A binder for this site on Fis, a DNA-binding protein from Buchnera aphidicola subsp. Schizaphis graminum, faced a largely polar surface. Charged side chains, amides and loop backbone all interact well with water, so a partner has to repay the cost of displacing it. The structures and binding outcomes described here were computed, and experiments might show otherwise.

Target sequence: MSEESMDTGFLVINTKDKQDKTVKKPLRILIKKSLENYFLHLDKSQCVSNLYQLVLSELEQPLLDIIMQHTRGNQTRAASIMGINRSTLRKKLKRYGMN

Starting antibody Fv: VH: QVQLVQSGAEVKKPGASVKVSCKASGYTSTDVYMHWVRQAPGQGLEWMGYIYIGDGDTKYAQNFQDRVTMTRDTSISTAYMELSRLRSDDTAVYYCARNGEGSTPGVGMFYWGQGTTVTVSS VL: DIVMSQSPSSLSASVGDRVTITCKSSQSNPYGLFSSKRLAWYQQKPGKSPKLLIYWVDLRASGVPDRFSGSGSGTDFTLTISSLQPEDFATYYCQQGSETSTFGQGTKLEIK

Binder residues are labelled HC (heavy chain) or LC (light chain), and unlabelled residues belong to the target. Numbering is sequential along each chain.

## Round 1: HC T104V

HC T104, in CDR-H3, made a backbone-to-backbone hydrogen bond with target G73 and rested against N99. With valine there, predicted engagement of the target waned. The variant could not be placed reliably, so no contacts were available to explain the loss, and threonine stayed.

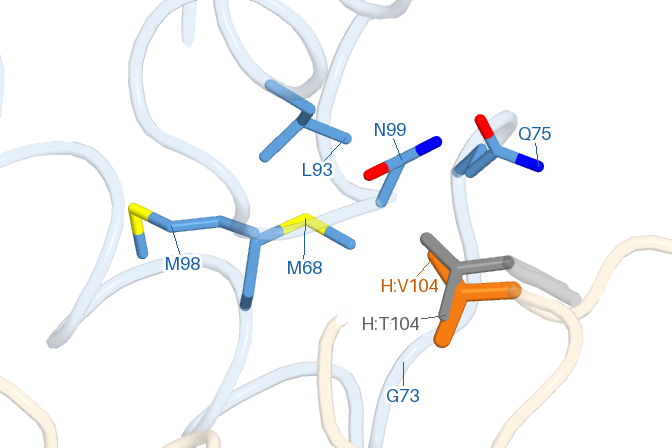
HC T104V is shown with the old side chain gray, the new one orange, and target residues, including G73 and N99, blue. Each close-up shows one of several predicted models, with close polar atoms joined by dashes; some don't hold up in repeat predictions, and the text doesn't count them.

## Round 2: HC V107T and LC F34N

HC V107 lay against G73. LC F34, in CDR-L1, contacted D65, M68, G73 and M98, and its backbone bonded to D65. When both substitutions were applied, computed binding went down. No dependable structure emerged, and the pair was dropped. Making two nonpolar contacts polar may have been costly, though their effects were not separated.

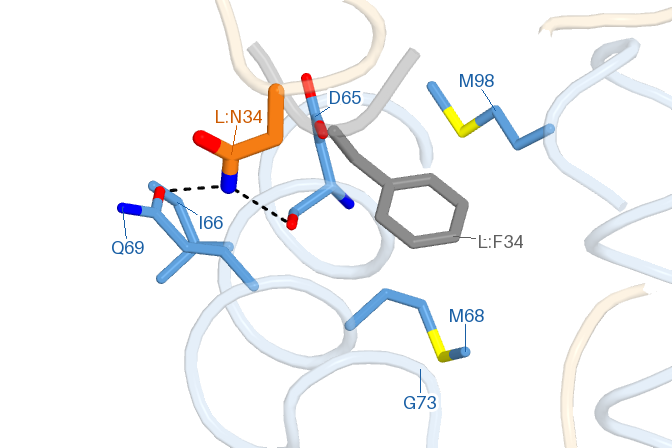
LC F34N is shown with target D65, M68, G73 and M98.

## Round 3: LC L33K

LC L33 bonded to D65 through its backbone and leaned on Q69. Lysine here likely made a slightly better binder, and it entered the working design. The backbone bond survived while the Q69 contact lapsed. A positive charge near acidic D65 may have helped, although no salt bridge appeared.

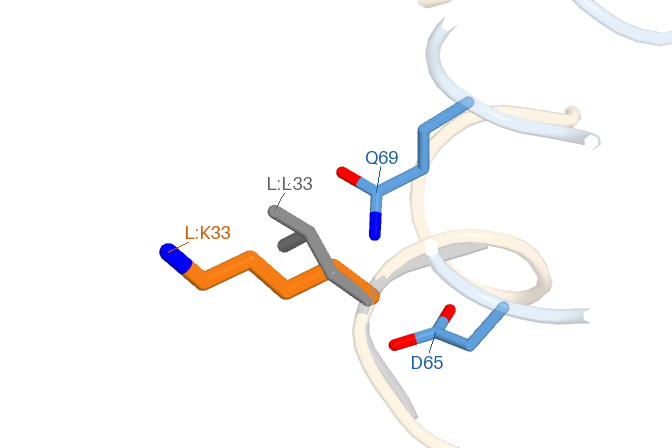
LC L33K is shown with target D65 and Q69.

## Round 4: HC T104A and LC E99T

HC T104 now bonded to the G73 backbone through both its hydroxyl and its main chain, and touched N99. LC E99, in CDR-L3, lay against G97. With both substitutions introduced, predicted affinity rose, and both were kept.

HC A104 retained only the main-chain bond, and LC T99 merely grazed G97 and N99. Elsewhere, HC K59 gained a hydrogen bond to N99. Smaller side chains may have let the loops settle, but neither substitution could be credited alone.

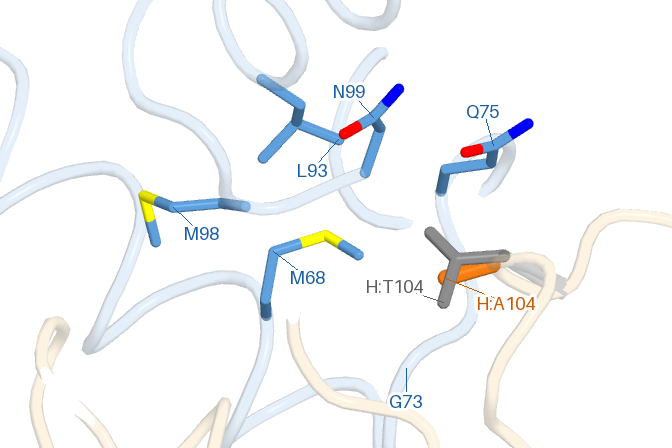
HC T104A is shown with target G73, Q75 and N99.

## Round 5: HC A104V

HC A104 held G73 through its backbone alone. The valine variant's modelled affinity seemed about the same as the working design's, so alanine stayed. Valine added packing against G73, while HC Y33 lost its hold on Q75, perhaps an even trade. Given round 1, valine's effect may have depended on the surrounding sequence.

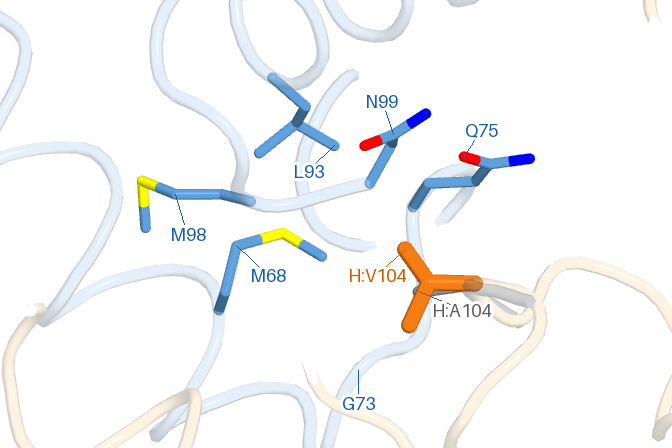
HC A104V is shown with target M68, G73 and Q75.

## Round 6: HC S103L

HC S103 only brushed G73, N74 and Q75. The leucine variant's engagement with the target likely intensified, and it became the working design. Leucine settled against N74 with no other contacts changing, which suggested that even a polar residue could offer useful packing surface.

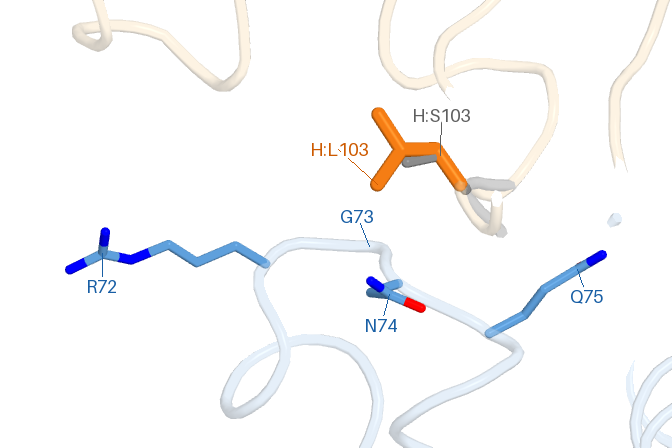
HC S103L is shown with target R72, G73, N74 and Q75.

## Round 7: LC G32F

LC G32, lacking a side chain, had only glancing contact with D65. Predicted engagement by the phenylalanine variant intensified, and the substitution was carried forward. The ring lay across Q61, P62 and D65, probably helping by covering helix surface that glycine could not reach.

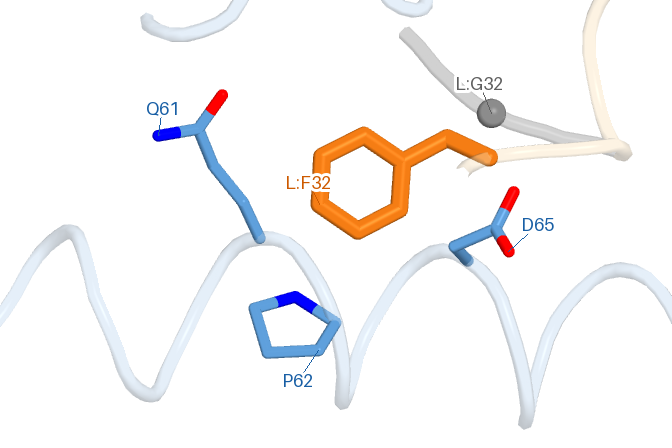
LC G32F is shown with target Q61, P62 and D65.

## Round 8: LC Y31G and LC K33F

By this stage LC Y31 scarcely reached D65, while LC K33 bonded to it through the backbone and touched Q69. When the pair was applied, computed binding went down, and it was discarded. LC F33 kept the backbone bond but lost Q69. Glycine may have loosened the loop, or lysine's charge may have been missed.

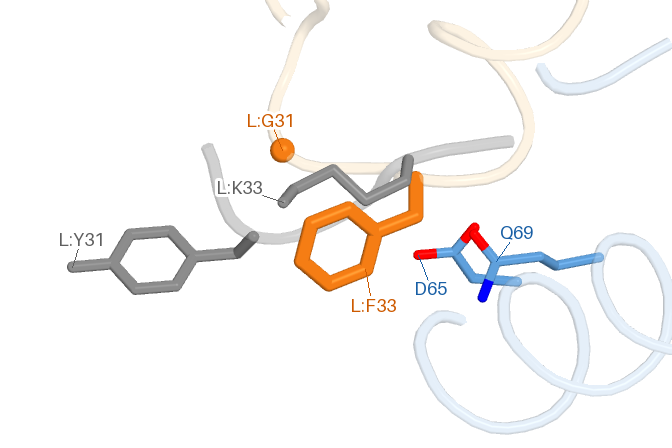
LC Y31G and LC K33F are shown with target D65 and Q69.

## Round 9: LC F34Y and LC S35I

LC F34 sat against D65, M68 and M98, whereas LC S35 had no lasting target contact. Together the substitutions likely gave a better binder, and both were adopted. Tyrosine preserved the ring's contacts and the backbone bond to D65, and isoleucine reached M98. Added nonpolar contact with methionine was a plausible cause, though neither change was tested alone.

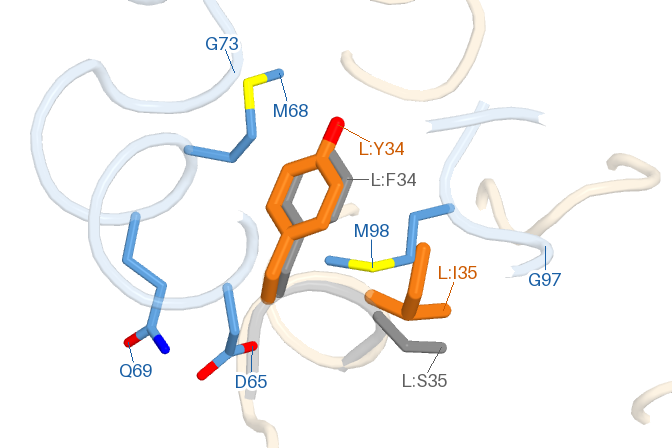
LC F34Y and LC S35I are shown with target D65, M68 and M98.

## Round 10: LC R38S

LC R38 hydrogen-bonded to the backbone of M98 and N99, at the target's C-terminus. With serine introduced, predicted affinity fell, so arginine remained. Serine made no stable contact, and LC I35 slipped off M98. Reaching this backbone probably depended on arginine's length and its several hydrogen-bond donors.

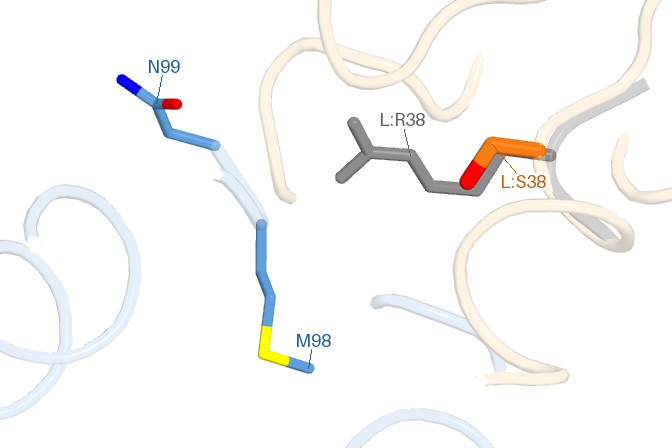
LC R38S is shown with target M98 and N99.

## Round 11: HC P105D

HC P105 rested against N99. The aspartate variant's modelled affinity seemed lower than the working design's, and proline was retained. Aspartate still touched N99, so lost contacts did not explain the result. Proline may have stiffened CDR-H3, or a negative charge may have been unwelcome near the target's C-terminus.

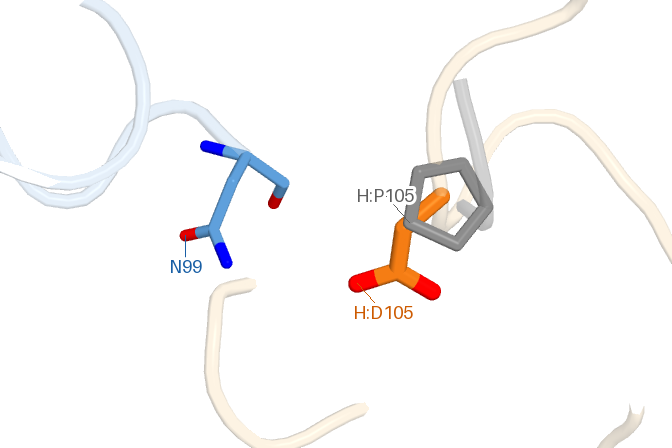
HC P105D is shown with target N99.

## Round 12: HC G102N and HC A104F

HC G102 made main-chain hydrogen bonds with Q75 and T76, as HC A104 did with G73. The double variant's predicted engagement faded sharply, and it was set aside.

Phenylalanine reached M68, Q75, L89 and L93, and asparagine exchanged the backbone bond with T76 for side-chain bonds to T76 and R86. Meanwhile HC D31, HC Y33 and HC Y50 lost their bonds to T76, Q75 and N99, respectively. Bulk at either position may have displaced the heavy chain, costing more than the new contacts returned.

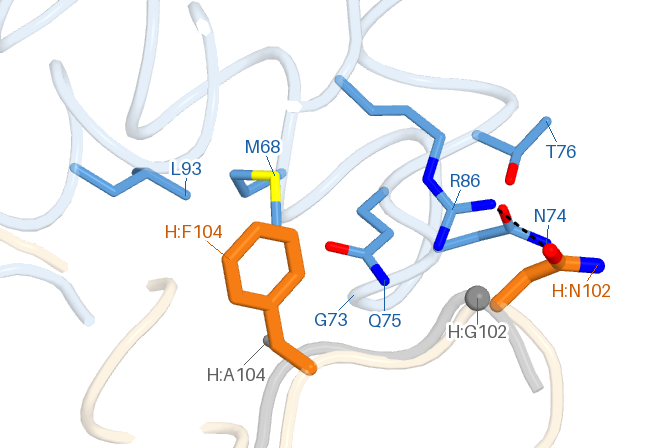
HC G102N and HC A104F are shown with target M68, Q75, T76, R86 and L93.

## Round 13: LC Y34T

LC Y34 covered D65, M68 and M98, with a backbone bond to D65. Computed engagement by the threonine variant waned greatly, and tyrosine stayed. Threonine kept the D65 and M68 contacts but not M98, and LC W56 lost Q69. A large ring seemed necessary to span both methionines, consistent with round 2.

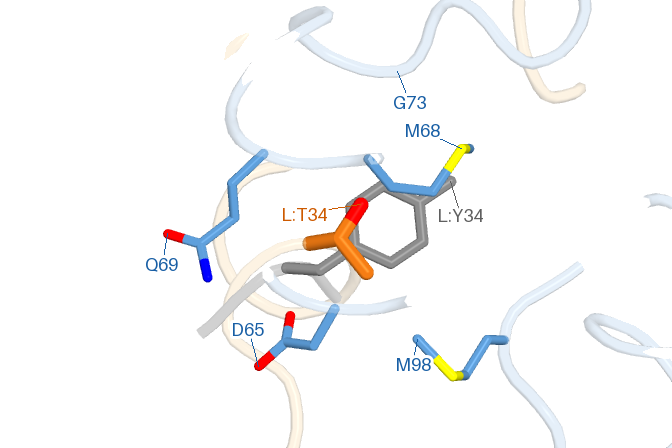
LC Y34T is shown with target D65, M68 and M98.

## Round 14: HC D55E

HC D55, in CDR-H2, formed a salt bridge with R90. When glutamate replaced it, predicted binding stayed flat, and the working design was unchanged. The bridge persisted, suggesting that flexible R90 could accommodate either length of acid.

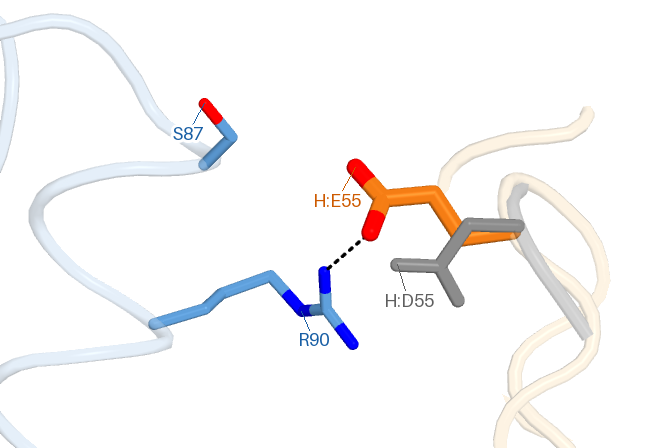
HC D55E is shown with target S87 and R90.

## Round 15: HC Y33L

HC Y33, in CDR-H1, hydrogen-bonded to Q75. Leucine here likely made a far poorer binder and was rejected. It found no consistent contact, and the bonds from HC Y50 to N99 and HC G102 to T76 also vanished. Since round 5 had lost the Q75 bond without net harm, the ring probably also supported neighbouring loops.

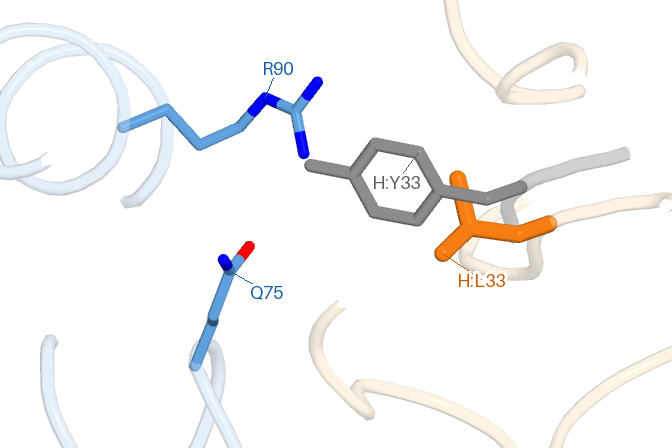
HC Y33L is shown with target Q75 and R90.

## Round 16: HC D31N

HC D31 bonded to T76 and lay against R86 in a salt bridge. With asparagine introduced, predicted affinity held steady, and aspartate was left in place. The amide bonded to both T76 and R86, so neutral hydrogen bonding apparently could stand in for the charge pair.

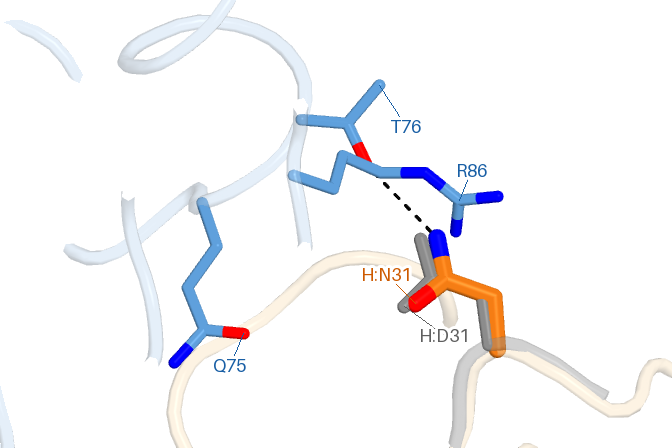
HC D31N is shown with target Q75, T76 and R86.

## Round 17: HC D57K

HC D57 formed a salt bridge with K94. The lysine variant's computed affinity seemed about equal to the working design's, and it was not adopted. Lysine had no persistent target contact. The bridge probably contributed little, as is common when water competes for both charges.

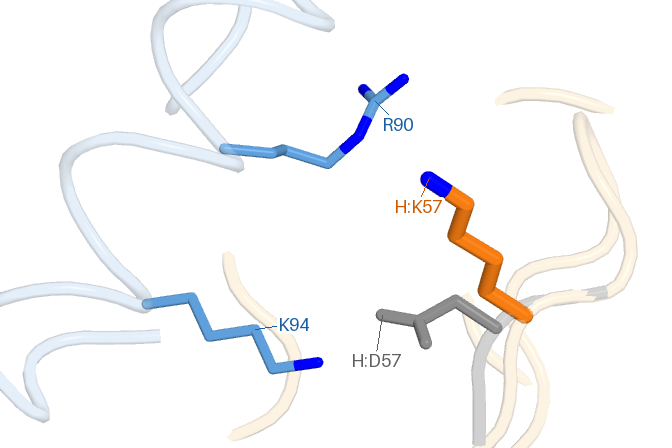
HC D57K is shown with target R90 and K94.

## The final design and what the target wanted

The best design emerged from round 9 and carried HC S103L, HC T104A, LC G32F, LC L33K, LC F34Y, LC S35I and LC E99T. It was predicted to bind far better than the start, with moderate confidence in its interface.

Final sequence: VH: QVQLVQSGAEVKKPGASVKVSCKASGYTSTDVYMHWVRQAPGQGLEWMGYIYIGDGDTKYAQNFQDRVTMTRDTSISTAYMELSRLRSDDTAVYYCARNGEGLAPGVGMFYWGQGTTVTVSS VL: DIVMSQSPSSLSASVGDRVTITCKSSQSNPYFKYISKRLAWYQQKPGKSPKLLIYWVDLRASGVPDRFSGSGSGTDFTLTISSLQPEDFATYYCQQGSTTSTFGQGTKLEIK

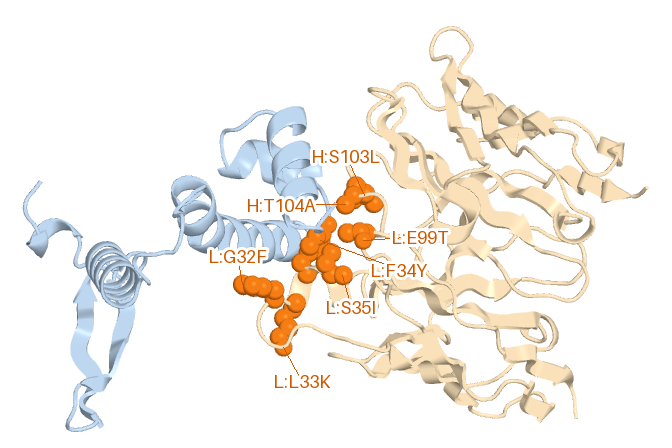
The final complex is shown with the target pale blue, the binder pale orange, and side chains that differ from the start as orange spheres.

In CDR-L1, the predictions favored broad packing: a ring at LC 32 over Q61, P62 and D65, and another at LC 34 across M68 and M98, with nonpolar LC I35 alongside. They also favored a long donor, LC R38, at the target's terminal backbone.

On the heavy chain, they favored backbone pairing with G73, Q75 and T76 through glycine at HC 102 and a small residue at HC 104, together with leucine at HC 103, proline at HC 105 and tyrosine at HC 33. The acids at HC 31, HC 55 and HC 57 each tolerated the one replacement tried. The changes to avoid were removing the rings at HC 33 or LC 34, shortening LC R38, placing an acid at HC 105, and enlarging HC 102 and HC 104 together.